Reshaping a minibinder against an AB5 toxin binding subunit

The starting design is a 66-residue minibinder that lies against the binding subunit of a subtilase family AB5 toxin from Escherichia.

Target: MKVWSALFLFMLVFTSPAKAEWTGDKTEGMYSEVMINKIHTGQFNSSPYFCLEAEQSEDKTIKACLLRNDSKWHPSFDTLYLQTMYFYTTGERIRLYYEPNVWSNEDFKKSLTSNALVGYSTCKEEACFGPRREKDK

Starting binder: QFRVRVTFSGDEEEFAEVLELLEKVSNGDPEAVFSSEEEAVALFQLYLSILQQHDNGEYGVDLERD

This is the structural model for those sequences.
Amino acid sequence: MKVWSALFLFMLVFTSPAKAEWTGDKTEGMYSEVMINKIHTGQFNSSPYFCLEAEQSEDKTIKACLLRNDSKWHPSFDTLYLQTMYFYTTGERIRLYYEPNVWSNEDFKKSLTSNALVGYSTCKEEACFGPRREKDK
Amino acid sequence: QFRVRVTFSGDEEEFAEVLELLEKVSNGDPEAVFSSEEEAVALFQLYLSILQQHDNGEYGVDLERD
Repeated sequence: MKVWSALFLFMLVFTSPAKAEWTGDKTEGMYSEVMINKIHTGQFNSSPYFCLEAEQSEDKTIKACLLRNDSKWHPSFDTLYLQTMYFYTTGERIRLYYEPNVWSNEDFKKSLTSNALVGYSTCKEEACFGPRREKDK
Repeated sequence: QFRVRVTFSGDEEEFAEVLELLEKVSNGDPEAVFSSEEEAVALFQLYLSILQQHDNGEYGVDLERD
């Protein structure tokens, strides 16, 4: 239980668990069966970014953005952009995963959103592939 | 209908070439409307290809379906 325990402590406390959260943070949410209707791309503080607006129904929309630099989703930026363009083009309904309260700059939040785009799942006949989130709409 | 809109903000002297190119591509109108999604996506990508080569400015390009 000693050194032991150094190893054990390491496993319980330090690196692996934070890195290995395979389904995302507890704060993540999702919207199922949304259609992407709008895409905005730009540059903010020398960081390229894009945003989308997706509609679940006339009264239910979600906005999400992804900044390339200084983001833990940086490795996925190009892939998520391509998927966003693809789903916009097909007009198909998909599941969108997001993390709220990520973008903290006040002007960015006010004009766009604080939601980060995290990922997508495809859907067929109202069944979407992928994990569910506790916060869904 | 599909709309493409471009905005650019930066020092006019530093970004004179970008502004001139944007003016040429937009033909003076920063908003274009298409019935063809393919034409709208093409213009959207063209604006991005111009703007992404100039890291120092602030810009945006919108692509919307009505």

The binder's third strand pairs with a target strand, with backbone hydrogen bonds joining binder Y59, V61, L63 and R65 to target Q43, T41, I39 and N37, respectively. From the binder's second helix, E37 rests on target T89, F44 on target T41 and M85, and L48 on target T41.

All structures and outcomes here come from computation, not measurement. Each step makes replacements in the binder and is compared with the reference, the best design so far.

Following F44→V/G60→S/L63→Y, predicted affinity drops sharply. No reliable pose emerges, so only the old contacts offer clues. Valine may be too short to cover target T41 and M85, and tyrosine may crowd target Y88 where leucine fitted. Serine adds a side chain where glycine only grazed the target strand.

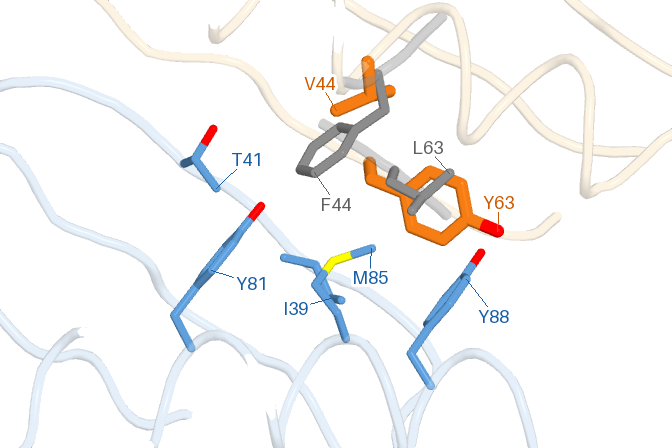
L63→Y and F44→V, overlaid on the earlier pose near target I39, T41, M85 and Y88, with old side chains gray, new ones orange and target residues blue. Only one of the repeated predictions is pictured each time, with dashes for its possible hydrogen bonds; only those that persist from model to model count as bonds in the text.

When it comes to Y59→L/V61→N/R65→V, modelled binding gets much worse. All three sit in the pairing strand, and the variant cannot be placed with confidence. Backbone bonds can in principle survive replacement, but the tyrosine ring against target G42 and Q43 is gone, as is the arginine's long reach along target N37 and Y88.

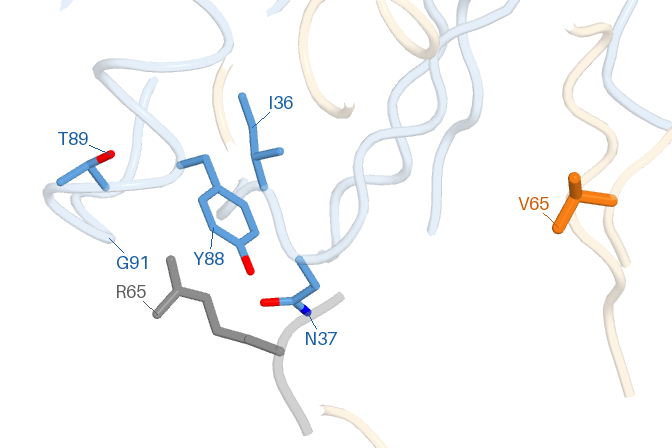
R65→V, overlaid on the earlier pose beside target I36, N37 and Y88.

With F44→L/L48→A/Y59→G, the binder is expected to grip far less well. Three side chains that lay against the target shrink at once, and the pose becomes uncertain. Less buried surface is a plausible cause, and glycine may also loosen the strand.

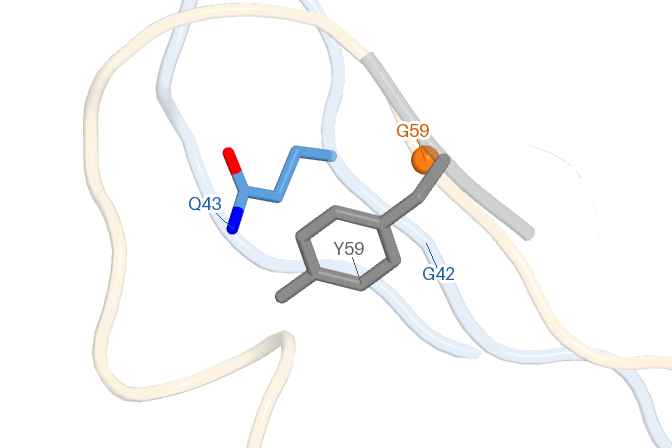
Y59→G beside target G42 and Q43.

The combination N56→D/D62→N/R65→H disfavors predicted binding. Again there is no dependable pose. Binder N56 only brushed target Q43, but removing the charge at 62 could alter its hydrogen bond to target H40, and histidine is probably too short to reach the backbone of target Y88 as arginine did.

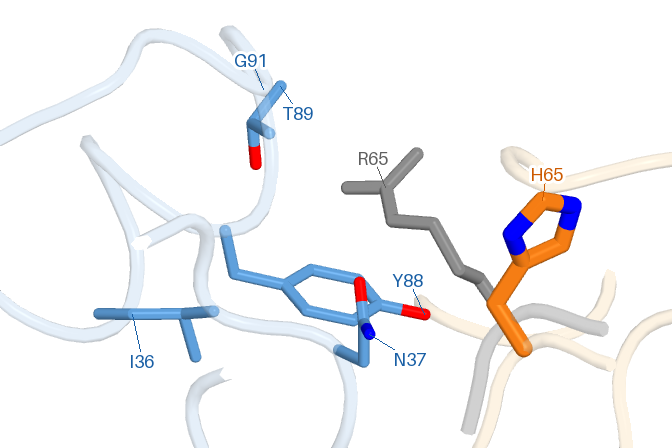
R65→H beside target I36, N37 and Y88.

Computed affinity after E37→L increases greatly, and this becomes the reference. The glutamate lay against target T89 alone, while leucine touches both T89 and Y88. This helical patch, with an aromatic ring and a threonine methyl, likely suits a hydrocarbon side chain better than a charge that is costly to shield from water.

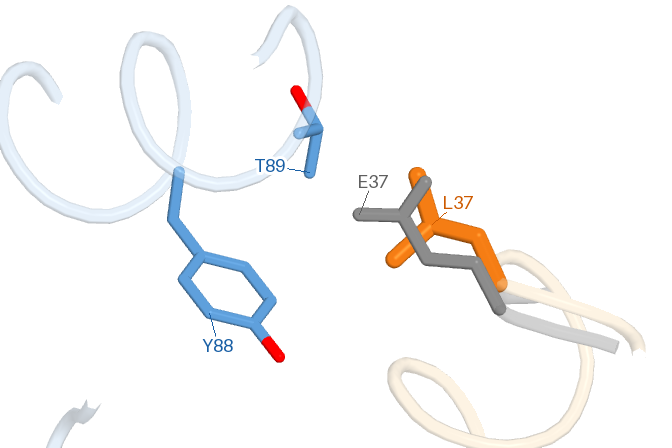
E37→L beside target Y88 and T89.

For Q45→K/L48→N/D62→M, predicted binding gets much worse. Position 45 remains marginal, asparagine at 48 trades packing on target T41 for a hydrogen bond, and methionine at 62 gives up the bond to target H40. Binder F44 shifts from target T41 to I39, and binder H54 loses its bond to target Q43. New contacts, including a salt bridge from binder E64 to target K38, apparently do not compensate.

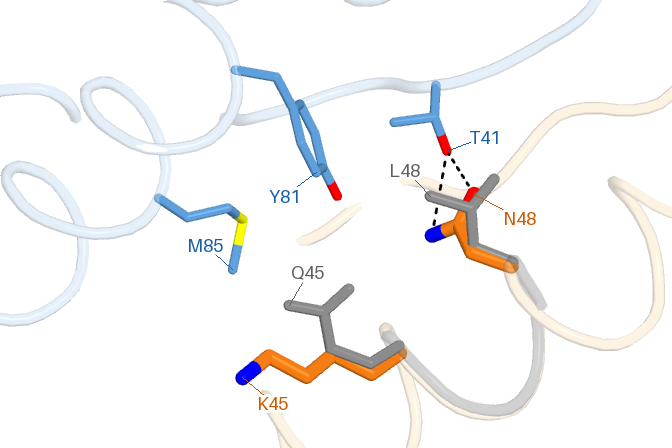
L48→N and Q45→K beside target T41, Y81 and M85.

With F2→Y/E58→D, the modelled grip improves, and both replacements are carried forward. Position 2 only skims target Y88 either way. At 58, glutamate had no lasting contact, whereas the shorter aspartate lies against the target's F44 and hydrogen-bonds to the backbone of target N45. Binder N56 also gains a bond to target S46. These loop contacts may explain the gain, although the replacements are not separated and some contacts with target T41 and Q43 disappear.

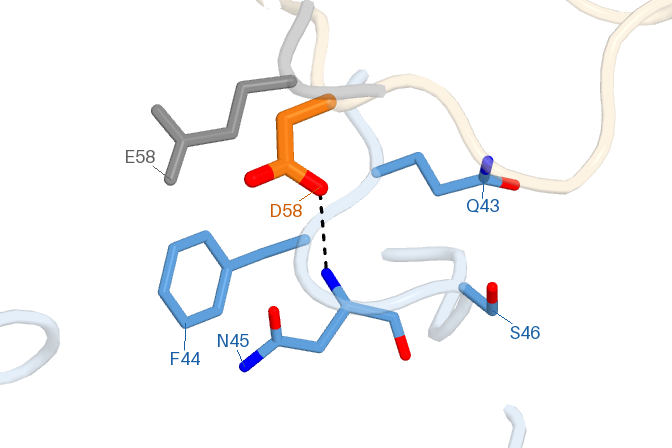
E58→D beside target Q43, F44, N45 and S46.

Together, F44→Y/H54→L/Y59→L strongly disfavor computed binding. The new tyrosine keeps target M85 and adds hydrogen bonds to target T41 and Y81, while position 54 stays peripheral. Leucine at 59, however, loses both the packing on target G42 and Q43 and the backbone pairing with Q43. Binder D55 and N56 also release target Q43 and S46, suggesting that this end of the interface comes loose.

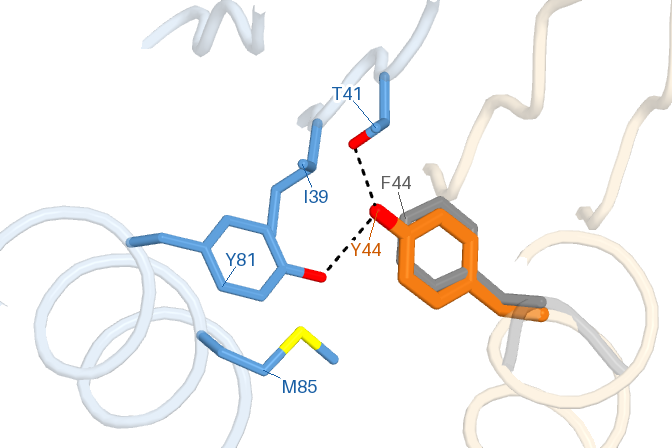
F44→Y beside target I39, T41, Y81 and M85.

Following F44→M, predicted affinity falls steeply. The binder's phenylalanine rested on target M85, and the methionine version has no trustworthy pose. Since both side chains are hydrophobic, the site probably needs the breadth and rigidity of a ring, which also fits the earlier losses involving valine and leucine.

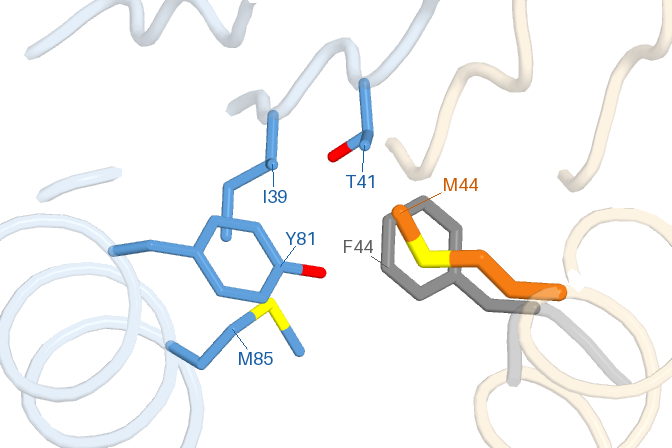
F44→M beside target I39, T41, Y81 and M85.

As for Y2→N/L48→M/D58→T, expected binding gets much worse. The complex is too uncertain to show new contacts. Threonine may not reproduce the aspartate's bond to target N45, methionine may sit less snugly on target T41, and losing the ring at 2 could disturb the binder's own fold.

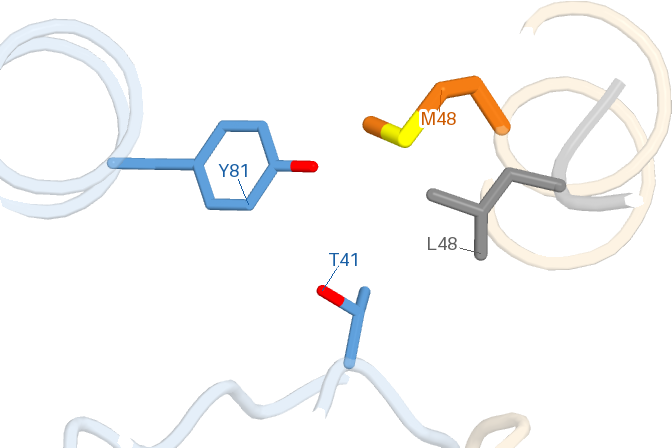
L48→M, overlaid on the earlier pose beside target T41 and Y81.

With D11→E/F44→Y/D55→P, the binder is predicted to grip better, and all three enter the reference. Position 11 has no stable target contact. Tyrosine at 44 packs on target T41 as well as M85, and its hydroxyl bonds to target T41 and Y81, polar partners that phenylalanine left unused. Proline keeps the backbone bonds from 55 to target Q43 and S46, and binder H54 regains its bond to Q43. No single replacement can take the credit, but the earlier loss involving F44→Y now seems more likely due to its companions.

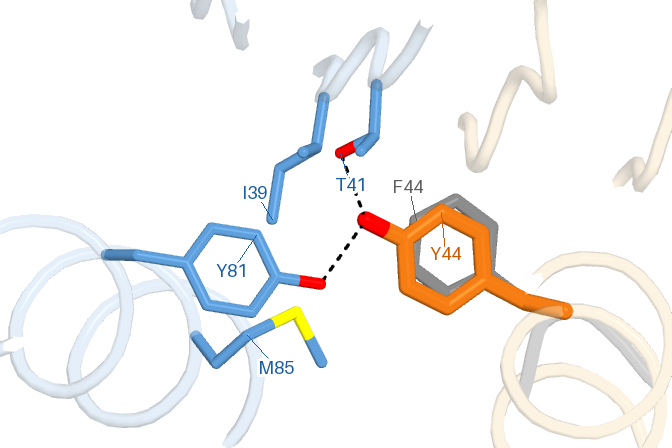
F44→Y beside target I39, T41, Y81 and M85.

The replacement Q53→A heavily disfavors modelled binding. Neither side chain at this position in the second helix holds a target contact, so the contacts do not explain the result.

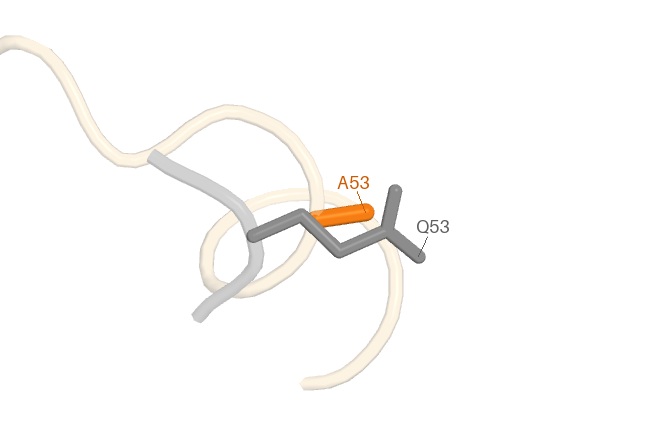
Q53→A, with no target residue close enough to be drawn.

Expected affinity after Y2→K/L48→W decreases markedly. No credible pose results. Tryptophan may be too bulky for the space leucine occupied against target T41, though losing the aromatic ring at 2 could also contribute.

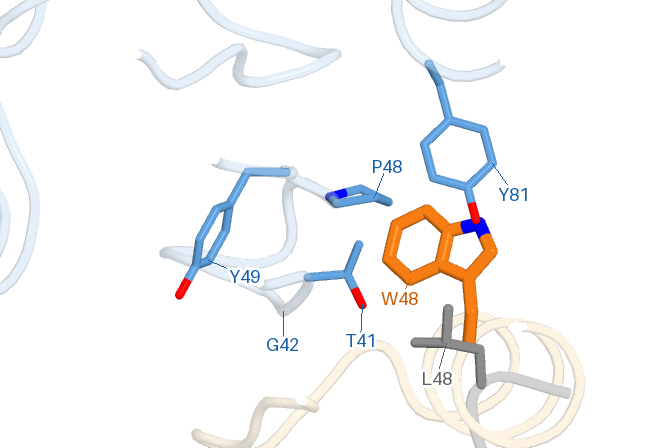
L48→W beside target T41, G42, Y49 and Y81.

When it comes to L48→Q/E64→L, computed binding gets far worse. Glutamine still touches target T41 and adds a hydrogen bond to target Y81, but binder Y44 stops packing on T41. Leucine at 64 keeps the contacts with target K38 and Y88, yet removes a negative charge beside that lysine. Either the disturbed packing or the missing charge could be responsible.

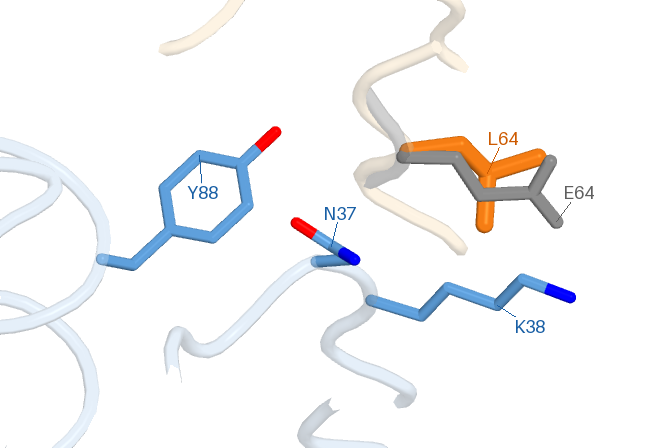
E64→L beside target N37, K38 and Y88.

With P55→A, the predicted grip weakens. The backbone bonds from 55 to target Q43 and S46 vanish, along with the bond from binder H54 to Q43, while binder D58 picks up contact with Q43. Proline's ring probably holds the loop in a shape that presents its backbone to the target. Aspartate also made the bonds from 55, so proline is not the only way to achieve this.

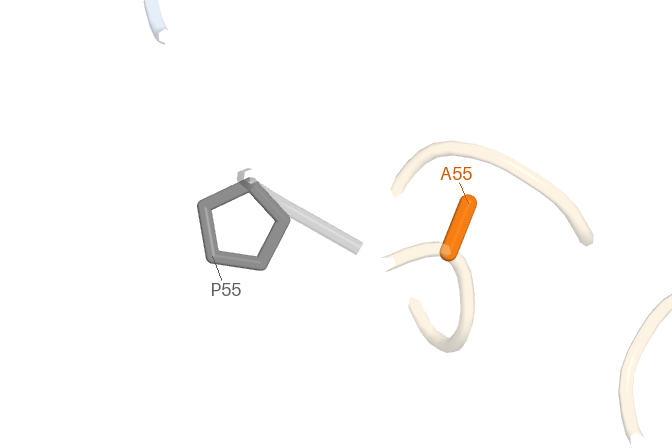
P55→A, with the old binder overlaid on the new pose and no target residue close enough to be drawn.

In the pairing strand, L63→H disfavors predicted binding. Histidine keeps the backbone pairing with target I39 and the contact with target Y88, and adds packing on I39 and a hydrogen bond to Y88. But binder L37 loses Y88, and binder Y44 shifts toward I39, giving up its packing on target T41 and its bond to target Y81. The polar ring appears to displace its neighbors, as tyrosine here may also have done.

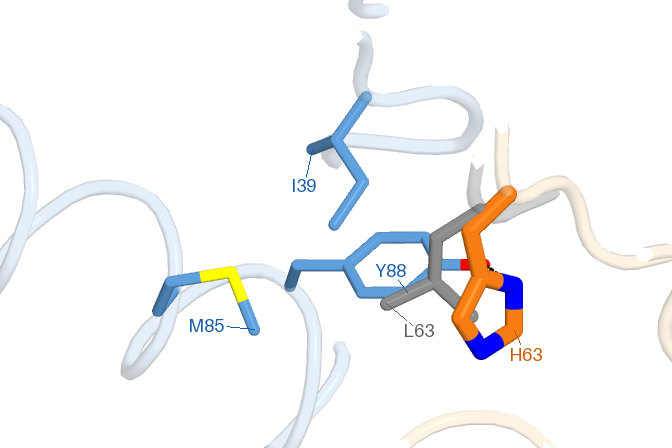
L63→H beside target I39, M85 and Y88.

The best design carries F2→Y/D11→E/E37→L/F44→Y/D55→P/E58→D. It is predicted to bind far better than the start, with a confidently modelled interface.

Final binder: QYRVRVTFSGEEEEFAEVLELLEKVSNGDPEAVFSSLEEAVALYQLYLSILQQHPNGDYGVDLERD

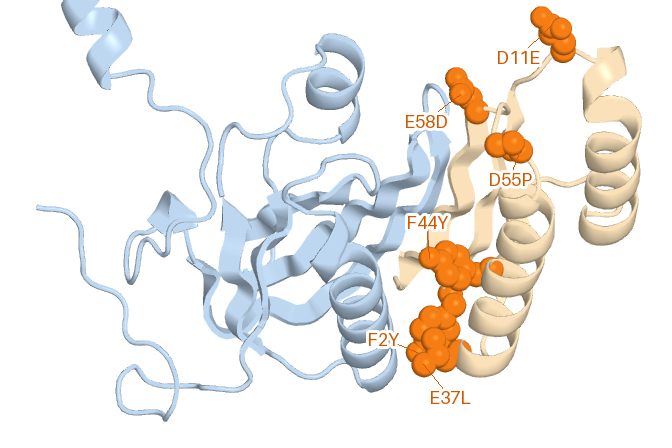
The final complex, with the target pale blue, the binder pale orange and side chains that differ from the start as orange spheres.

Against this target, the predictions favor a binder strand paired with target N37 to Q43, backed by close packing on the neighboring target helix. The clearest preferences, from single replacements, are for leucine over glutamate at binder 37 and over histidine at 63, both against target Y88, an aromatic ring at 44 against target M85, and proline over alanine at 55, near target Q43 and S46. Binder Q53 is also worth keeping, for reasons the contacts do not reveal.

Combined replacements give more tentative support to a hydroxyl on the ring at 44 for target T41 and Y81, leucine at 48 on target T41, aspartate at 58 by target N45, and tyrosine at 59 over target G42 and Q43. The same holds for acids at 62 and 64 beside target H40 and K38, and arginine at 65 along target N37 and Y88. The predictions argue against shrinking the main packing side chains, loosening the loop before the pairing strand, and adding hydrogen bonds at the expense of existing packing.